# Fitting a helical minibinder to a DUF2059 protein

The starting design was a 77-residue minibinder with two helices, set against a DUF2059 domain-containing protein from Marinomonas.

Starting design: SFALLVIEIVNSANFALWLVRVEIRVFRKLIERIRRRGGGSPRARRRIRRLQRLIERLERRAEEIIEDAFDEIASLA

Target: MKKRILMTALWIGLSSSAIYAQEDAPSPTVNELMSVMRMQDSMSSGFDAMLPMIDALSDQWQLTPEQEHTLKGIYRDWFKNDFDQESLINKISLEYDKVFTEAEMQKMIAFYETPTGQKVLDSLPHLTQLGAQLGMQEGQKKQHLLEEKIRVFYEENVESQP

Modelled complex:
């Protein structure tokens, strides 16, 4: 809130500086789009997305369940207190301004405001994780075929070379 | 959303880790095959040592994949 007041005062008092600063500031339209898309996730949603990678680290380090719990606490605290989500959203907003016109973003806002658009926003993180899990399951199901091809490649192309 | 970006980084890293683990598994099975077929010869021992060094490199690569994923997530800020 206080930052918005200061930015407004700079804009009014420094017209040429406002033009220069405007190139570095997200447009009002992209700010509305980010709000409708709910880009500022709760900290638990962002932390939950890291869990499979923390599990991979725990396996690599062969941690006990208690040690893994402690490690998750360290990453949860870092994400809550140290990771700057506002800065990230600002950087994403500037990229959207480069990619999309105002008219295109208005169409996106209108879509996301529909019940279907809201369902997409609610469902996309889960569907993306599920898609990766299903792809991994299919890969694991066919892993023996890949292993055989890798073995043959190694024996014919790597091991045969001194 | 931020969560979606993290999900994509994690998914890419997990797929790379799976590939590394597949390679390690292939090399471990080759070592066991050589040992079962009379792995005491100098040639067999050289083949095993080469495979063991490859496994060690792949294990370090797995650690690097994990570290790079956390660095990518941190670089989002």
């Amino acid at each position: 809130m206080k930052k918005r007041i200061l930015m407004t005062a700079l804009w009014i008092g420094l017209s040429s500086s406002a033009i220069y600063a405007q190139e570095d500031a997200p447009s009002p339209t992209v700010n509305e789009l980010m709000s409708v898309m709910r880009m500022q996730d709760s900290m638990s949603s962002g932390f939950d997305a890291m869990l499979p990678m923390i599990d991979a680290l725990s396996d690599q380090w062969q941690l006990t369940p208690e040690q893994e719990h402690t490690l998750k606490g360290i990453y949860r605290d870092w994400f809550k207190n140290d990771f700057d989500q506002e800065s990230l959203i600002n950087k994403i907003s500037l990229e959207y301004d480069k990619v999309f016109t105002e008219a295109e973003m208005q169409k996106m806002i209108a879509f996301y405001e529909t019940p279907t658009g809201q369902k997409v926003l609610d469902s996309l993180p889960h569907l993306t994780q599920l898609g990766a899990q299903l792809g991994m399951q299919e890969g694991q199901k066919k892993q023996h075929l890949l292993e055989e091809k890798i073995r043959v490649f190694y024996e014919e192309n790597v091991e045969s070379q001194p | 959303s931020f969560a979606l970006l993290v999900i994509e980084i994690v998914n890419s890293a997990n797929f790379a880790l799976w590939l590394v683990r597949v390679e390690i598994r292939v090399f471990r099975k080759l070592i066991e095959r050589i040992r079962r077929r009379g792995g005491g010869s100098p040639r067999a021992r050289r083949r095993i040592r080469r495979l063991q060094r490859l496994i060690e490199r792949l294990e370090r690569r797995a650690e690097e994949i994990i570290e790079d994923a956390f660095d990518e997530i941190a670089s989002l800020a």

Along the binder's first helix, F2 nestled among target F79, F83 and L88, W18 lay against target M136 and Q143, and R25 and K29 paired with target E147. From the second helix, I66 and F70 covered a hydrophobic patch around target M53, while L51 and L54 met target Y154.

Every structure and binding outcome here was computed rather than measured. Replacements always refer to binder residues.

## Round 1

I7Q/L17R/R25K/E59N, written here as I7->Q/L17->R/R25->K/E59->N, left predicted binding about as good as the start's. Binder Q7 traded isoleucine's contacts with target A49, P125, T128 and Q129 for a hydrogen bond to the P125 backbone, perhaps an even exchange. Binder K25 preserved the salt bridge to target E147. The starting design was kept.

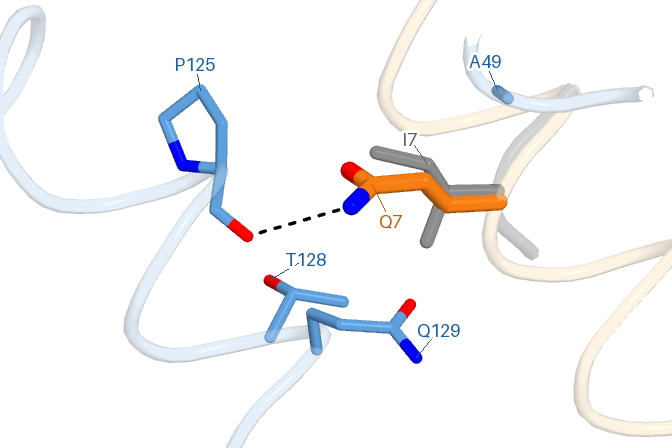
I7->Q, with the old side chain gray, the new one orange, and target A49, P125, T128 and Q129 blue. Throughout, dashed lines are the polar contacts of just the one model drawn; a bond that most other predictions lack is treated as absent in the text.

## Round 2

V10->L/F15->L/K29->H/A62->T was predicted to bind more loosely and was dropped. Binder H29, mostly uncharged, lost lysine's salt bridge to target E147. The larger L10 shifted from target P52 toward A49 and M50, and binder A69 lost touch with target M53. Either the missing charge or the disturbed packing could have been responsible.

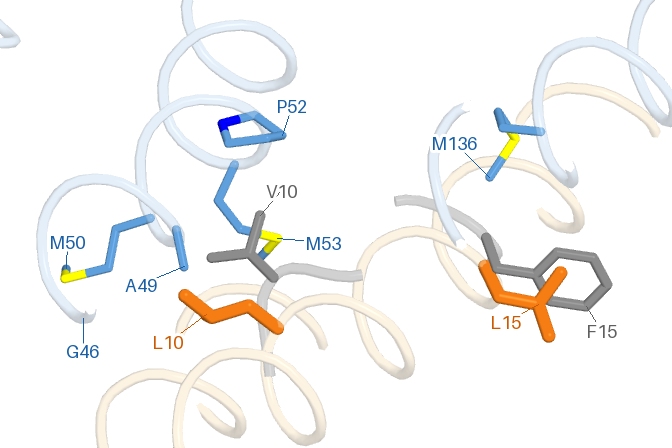
V10->L/F15->L with target G46, A49, M50, P52, M53 and M136.

## Round 3

Predicted affinity following I7->H/N11->S/A13->W/L30->R turned out essentially unchanged, so the start remained the best design so far. Binder R30 gained salt bridges to target E155 and E159, but S11 and W13 only grazed target A132 and M53, respectively. Gains and losses may have cancelled.

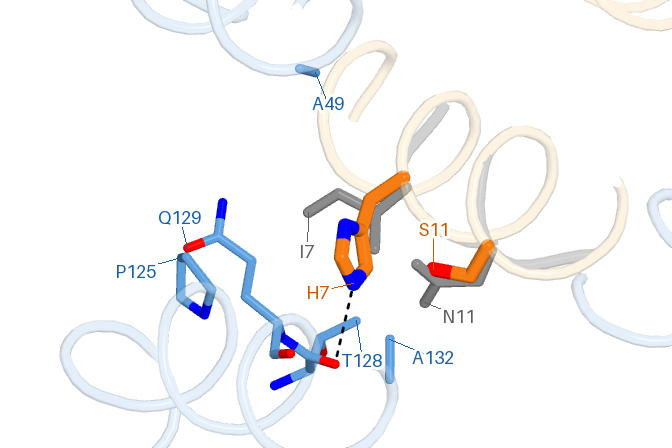
I7->H/N11->S with target A49, P125, T128, Q129 and A132.

## Round 4

When introduced into the binder, R47->L/R50->M impaired predicted binding and was discarded. Binder L47 still reached target E159 but could not form arginine's salt bridge, a plausible cause. Binder position 50 stayed peripheral, while L54 lost its contact with target Y154.

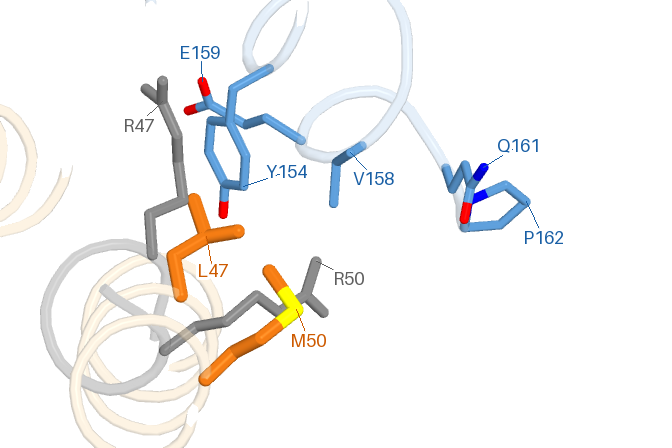
R47->L/R50->M with target Y154, V158, E159, Q161 and P162.

## Round 5

In a word, the prediction for L5->D/I7->G/R50->V/A74->F was neutral. Binder G7 gave up nearly all of isoleucine's contacts, whereas F74 reached target M50 and Y75 as well as W78. The added aromatic surface may have compensated. None of these replacements was kept.

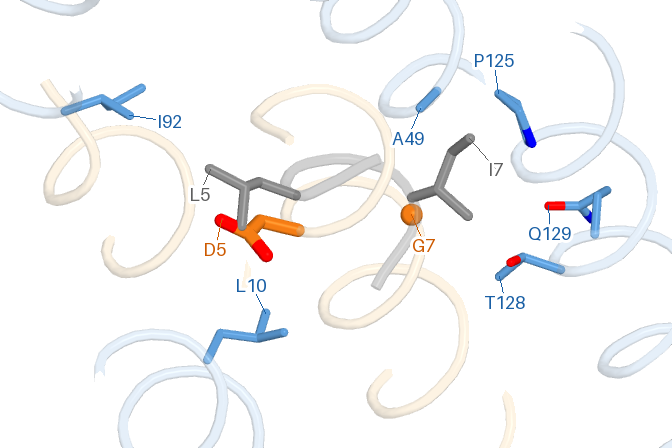
L5->D/I7->G with target L10, A49, I92, P125, T128 and Q129.

## Round 6

L5->E/E23->I/L30->M/A74->E left an about equally good binder in the prediction, and the start stayed in place. Binder I23 settled against target I150, and M30 added target E155. Elsewhere, binder I7 lost target A49 and binder L76 lost target L88, possibly offsetting the new packing.

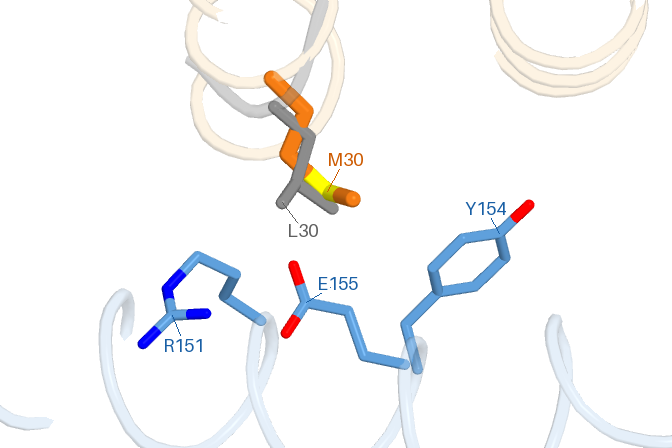
L30->M with target R151, Y154 and E155.

## Round 7

A3->E/A62->L was predicted to bind more tightly and became the best design so far. Binder A3 had rested on target S45, and the longer glutamate also reached G46 and P125. Binder L62, like the alanine before it, only brushed target Q60. Wider contact may have helped, but neither replacement was tested alone.

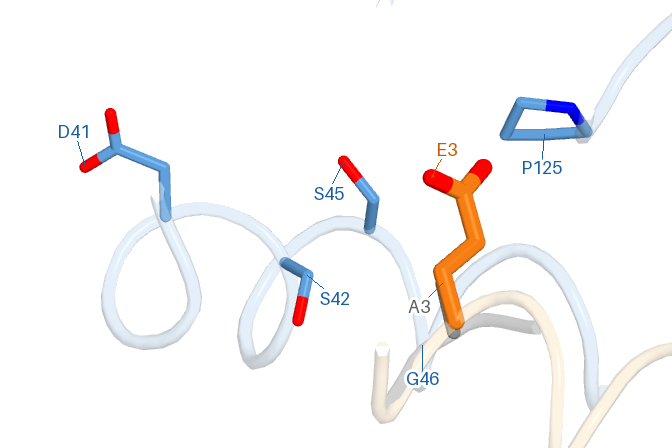
A3->E with target D41, S42, S45, G46 and P125.

## Round 8

Computed affinity following S1->Q/L5->V/E72->I/L76->E turned out far lower, and the set was rejected. Binder V5 and I72 lost their predecessors' contacts near the target's N-terminus, and E76 scarcely met target L88. A charge beside that hydrophobic residue may have been costly, since merely losing the L88 contact had been tolerated in rounds 5 and 6.

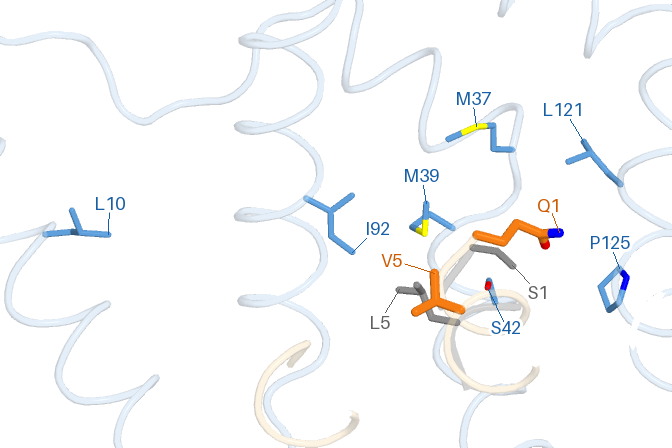
S1->Q/L5->V with target residues including M37, M39, S42 and I92.

## Round 9

Introducing S1->N/E3->Y/L4->A/E63->D weakened modelled binding, so the round 7 design stood. Binder Y3 spread over more target surface, and N1 and D63 made hydrogen bonds to target S42 and Q60, respectively. However, binder A4 lost leucine's hold on target W11, L124 and P125, which may have outweighed those gains.

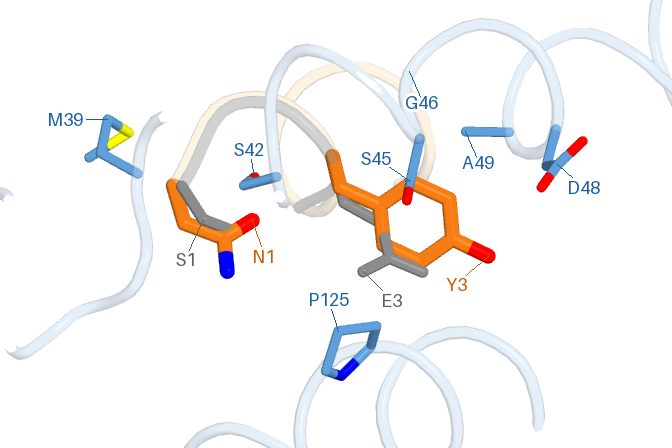
S1->N/E3->Y with target residues including S42, S45, D48, A49 and P125.

## Round 10

Summed up in a word, E63->D/D68->E was predicted to be worse, and the pair was set aside. Both replacements preserved charge. Binder D63 added a hydrogen bond to target Q60, E68 lost a faint contact with target M1, and binder E3 and V6 drew away from target G46. These small changes offered no clear explanation.

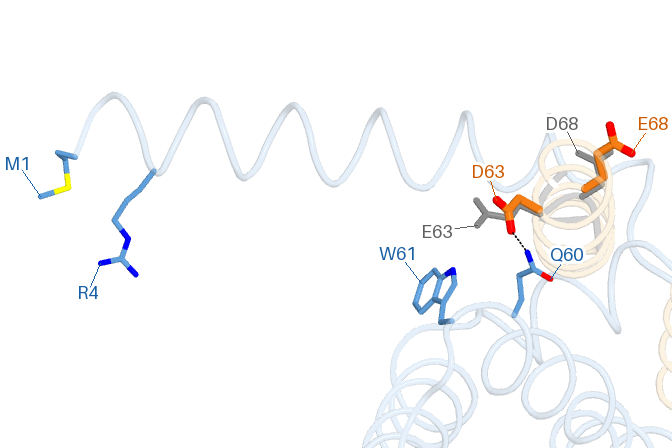
E63->D/D68->E with target M1, R4, Q60 and W61.

## Round 11

E3->H/L5->T/E8->N/R33->E left predicted binding about level and was not adopted. Binder E33 turned a like-charge encounter with target R151 into a salt bridge, and H3 retained glutamate's contacts. Binder T5 lost contact with target A9 and I12. Improved charge pairing brought no net benefit in this combination.

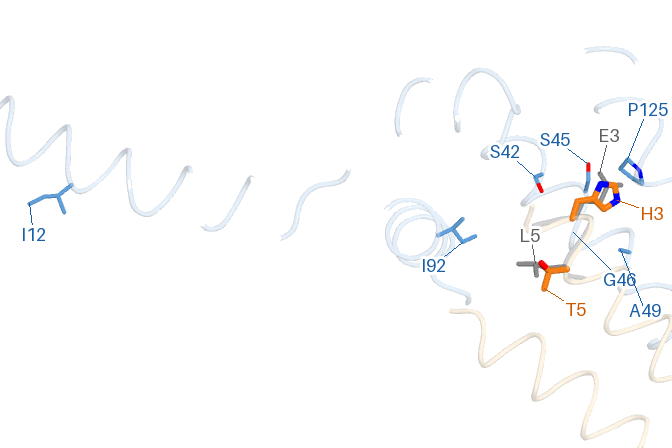
E3->H/L5->T with target residues including I12, S42, S45, G46 and P125.

## Round 12

E3->A/L5->T/N14->L/E23->V was predicted to be on par with the best design so far, which was retained. Binder A3 gave up target G46 and P125, while T5 formed a hydrogen bond with target W11. Restoring alanine without penalty suggested that glutamate was not essential, though the other replacements could have masked a loss.

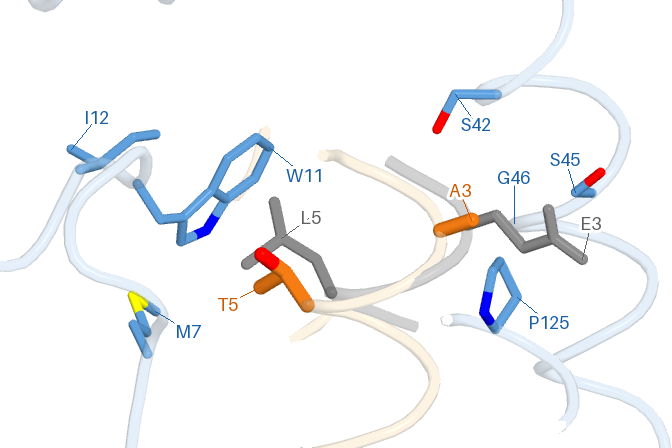
E3->A/L5->T with target residues including W11, S42, S45, G46 and P125.

## Round 13

Expected affinity after E8->V/K29->L/L54->I/I66->Y came out lower, and nothing was carried forward. Binder L29 could not form the salt bridge to target E147, and Y66 lost isoleucine's contact with target L57. Together with round 2, this pointed toward binder K29 as useful, without isolating it.

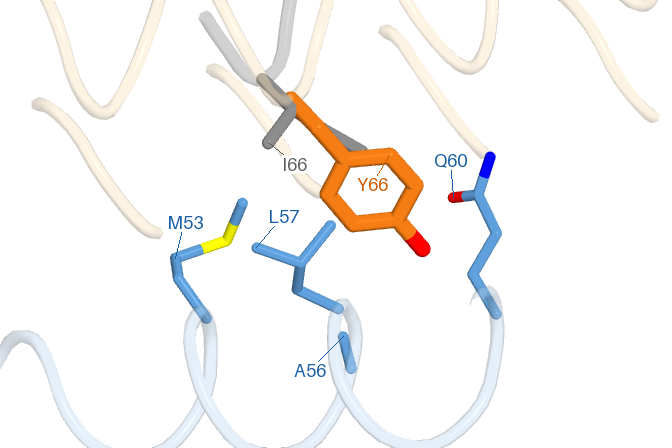
I66->Y with target M53, A56, L57 and Q60.

## Round 14

Once in the binder, I7->K/N14->L/R25->K/D68->E improved predicted binding, giving a new best design so far. Binder L14 lay against target M53, which asparagine had only skimmed. Binder K7 kept contact with target P125 and T128, and K25 still paired with target E147. Leucine suits a methionine neighbour, but N14->L had also appeared in neutral round 12, so any benefit probably depended on context.

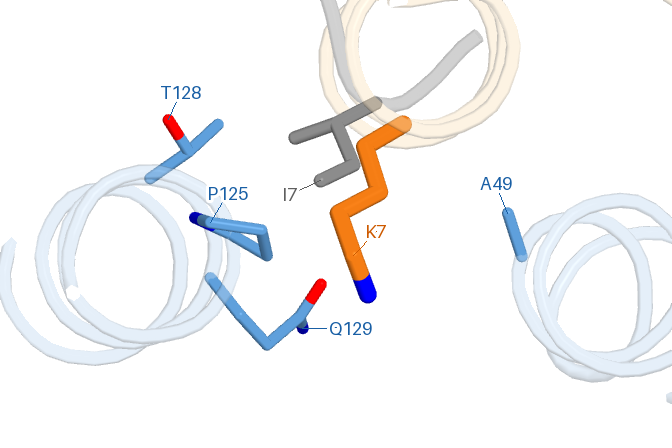
I7->K with target A49, P125, T128 and Q129.

## Round 15

The one-word prediction for S1->G/L4->V/L30->K/E63->D was better, and all were carried forward. Binder K30 added salt bridges to target E155 and E159 while staying against Y154, a contact that arginine had lost in round 3. Combining charge pairing with packing may explain the gain. Binder V4 still reached target L124 and P125, and D63 moved a hydrogen bond from target W61 to Q60.

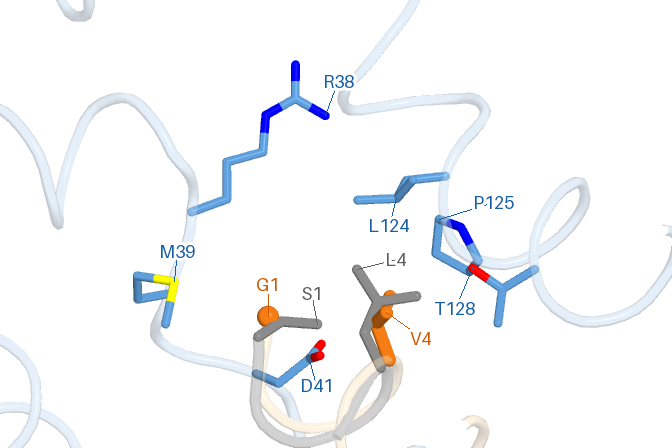
S1->G/L4->V with target R38, M39, D41, L124, P125 and T128.

## Round 16

E3->R/E8->D/R21->Y/A74->E left a far weaker predicted binder, so the round 15 design was kept. The variant could not be placed reliably on the target, leaving no new contacts to interpret. Previously, binder E3 had sat by target D41, S45 and P125, and binder A74 against target W78. A74->E had been tolerated in round 6, but the cause here remained unresolved.

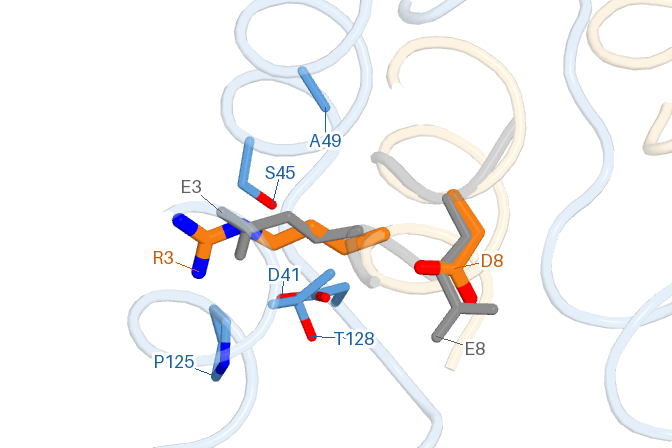
E3->R/E8->D laid onto the earlier design's pose, with target D41, S45, A49, P125 and T128.

## Round 17

F15->N/L17->E was predicted to bind far more loosely and was rejected. Binder F15 had leaned on target M136, which the small, polar asparagine hardly reached. Binder E17 placed a charge near target A56 and Q60. Lost hydrophobic cover was a plausible cause, though the two effects could not be separated.

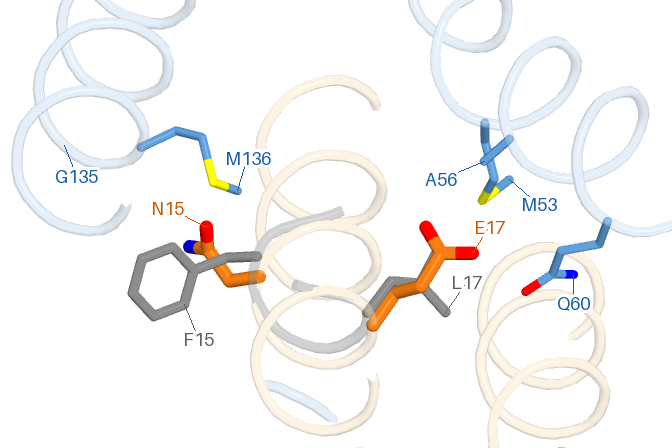
F15->N/L17->E with target M53, A56, Q60, G135 and M136.

## The final design

The overall best design came from round 15, and its predicted binding was far better than the start's, with a confidently modelled interface. It carried S1->G/A3->E/L4->V/I7->K/N14->L/R25->K/L30->K/A62->L/E63->D/D68->E. The last two had fared worse as a pair in round 10, a reminder that a retained replacement is not necessarily a helpful one.

Final design: GFEVLVKEIVNSALFALWLVRVEIKVFRKKIERIRRRGGGSPRARRRIRRLQRLIERLERRLDEIIEEAFDEIASLA

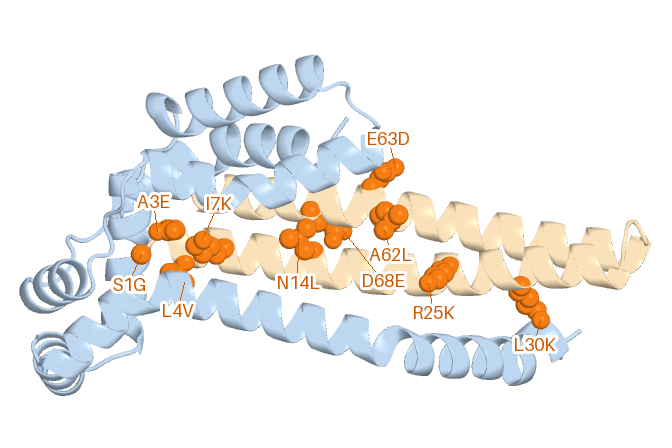
The final complex, with the target pale blue, the binder pale orange, and side chains that differ from the start as orange spheres.

## What this target wants from a binder

The predictions favored a long hydrophobic face. Binder F2 sat among target F79, F83 and L88, binder W18 spanned target M136 to L146, and binder V6, V10, I66 and F70 covered the patch around target M50 and M53. Binder F27, L51 and L54 surrounded target Y154. These aromatic anchors were never replaced, so their importance was inferred from contacts alone. The favored design also had nonpolar side chains at binder positions 4, 14, 15 and 76.

Along the target's last helix, the predictions favored positive charge: lysine or arginine at binder position 25 and lysine at 29 for target E147, binder K30 for target E155 and E159, and binder R47 for target E159. Binder positions 5 and 7 accepted varied chemistry.

The predictions disfavored sets that removed the charge at binder position 29 or 47, shrank position 4 to alanine, enlarged 10 or 66, or made 15 or 76 polar, as well as the set containing E3->R and R21->Y. Because replacements always came in groups, each of these preferences remained an inference.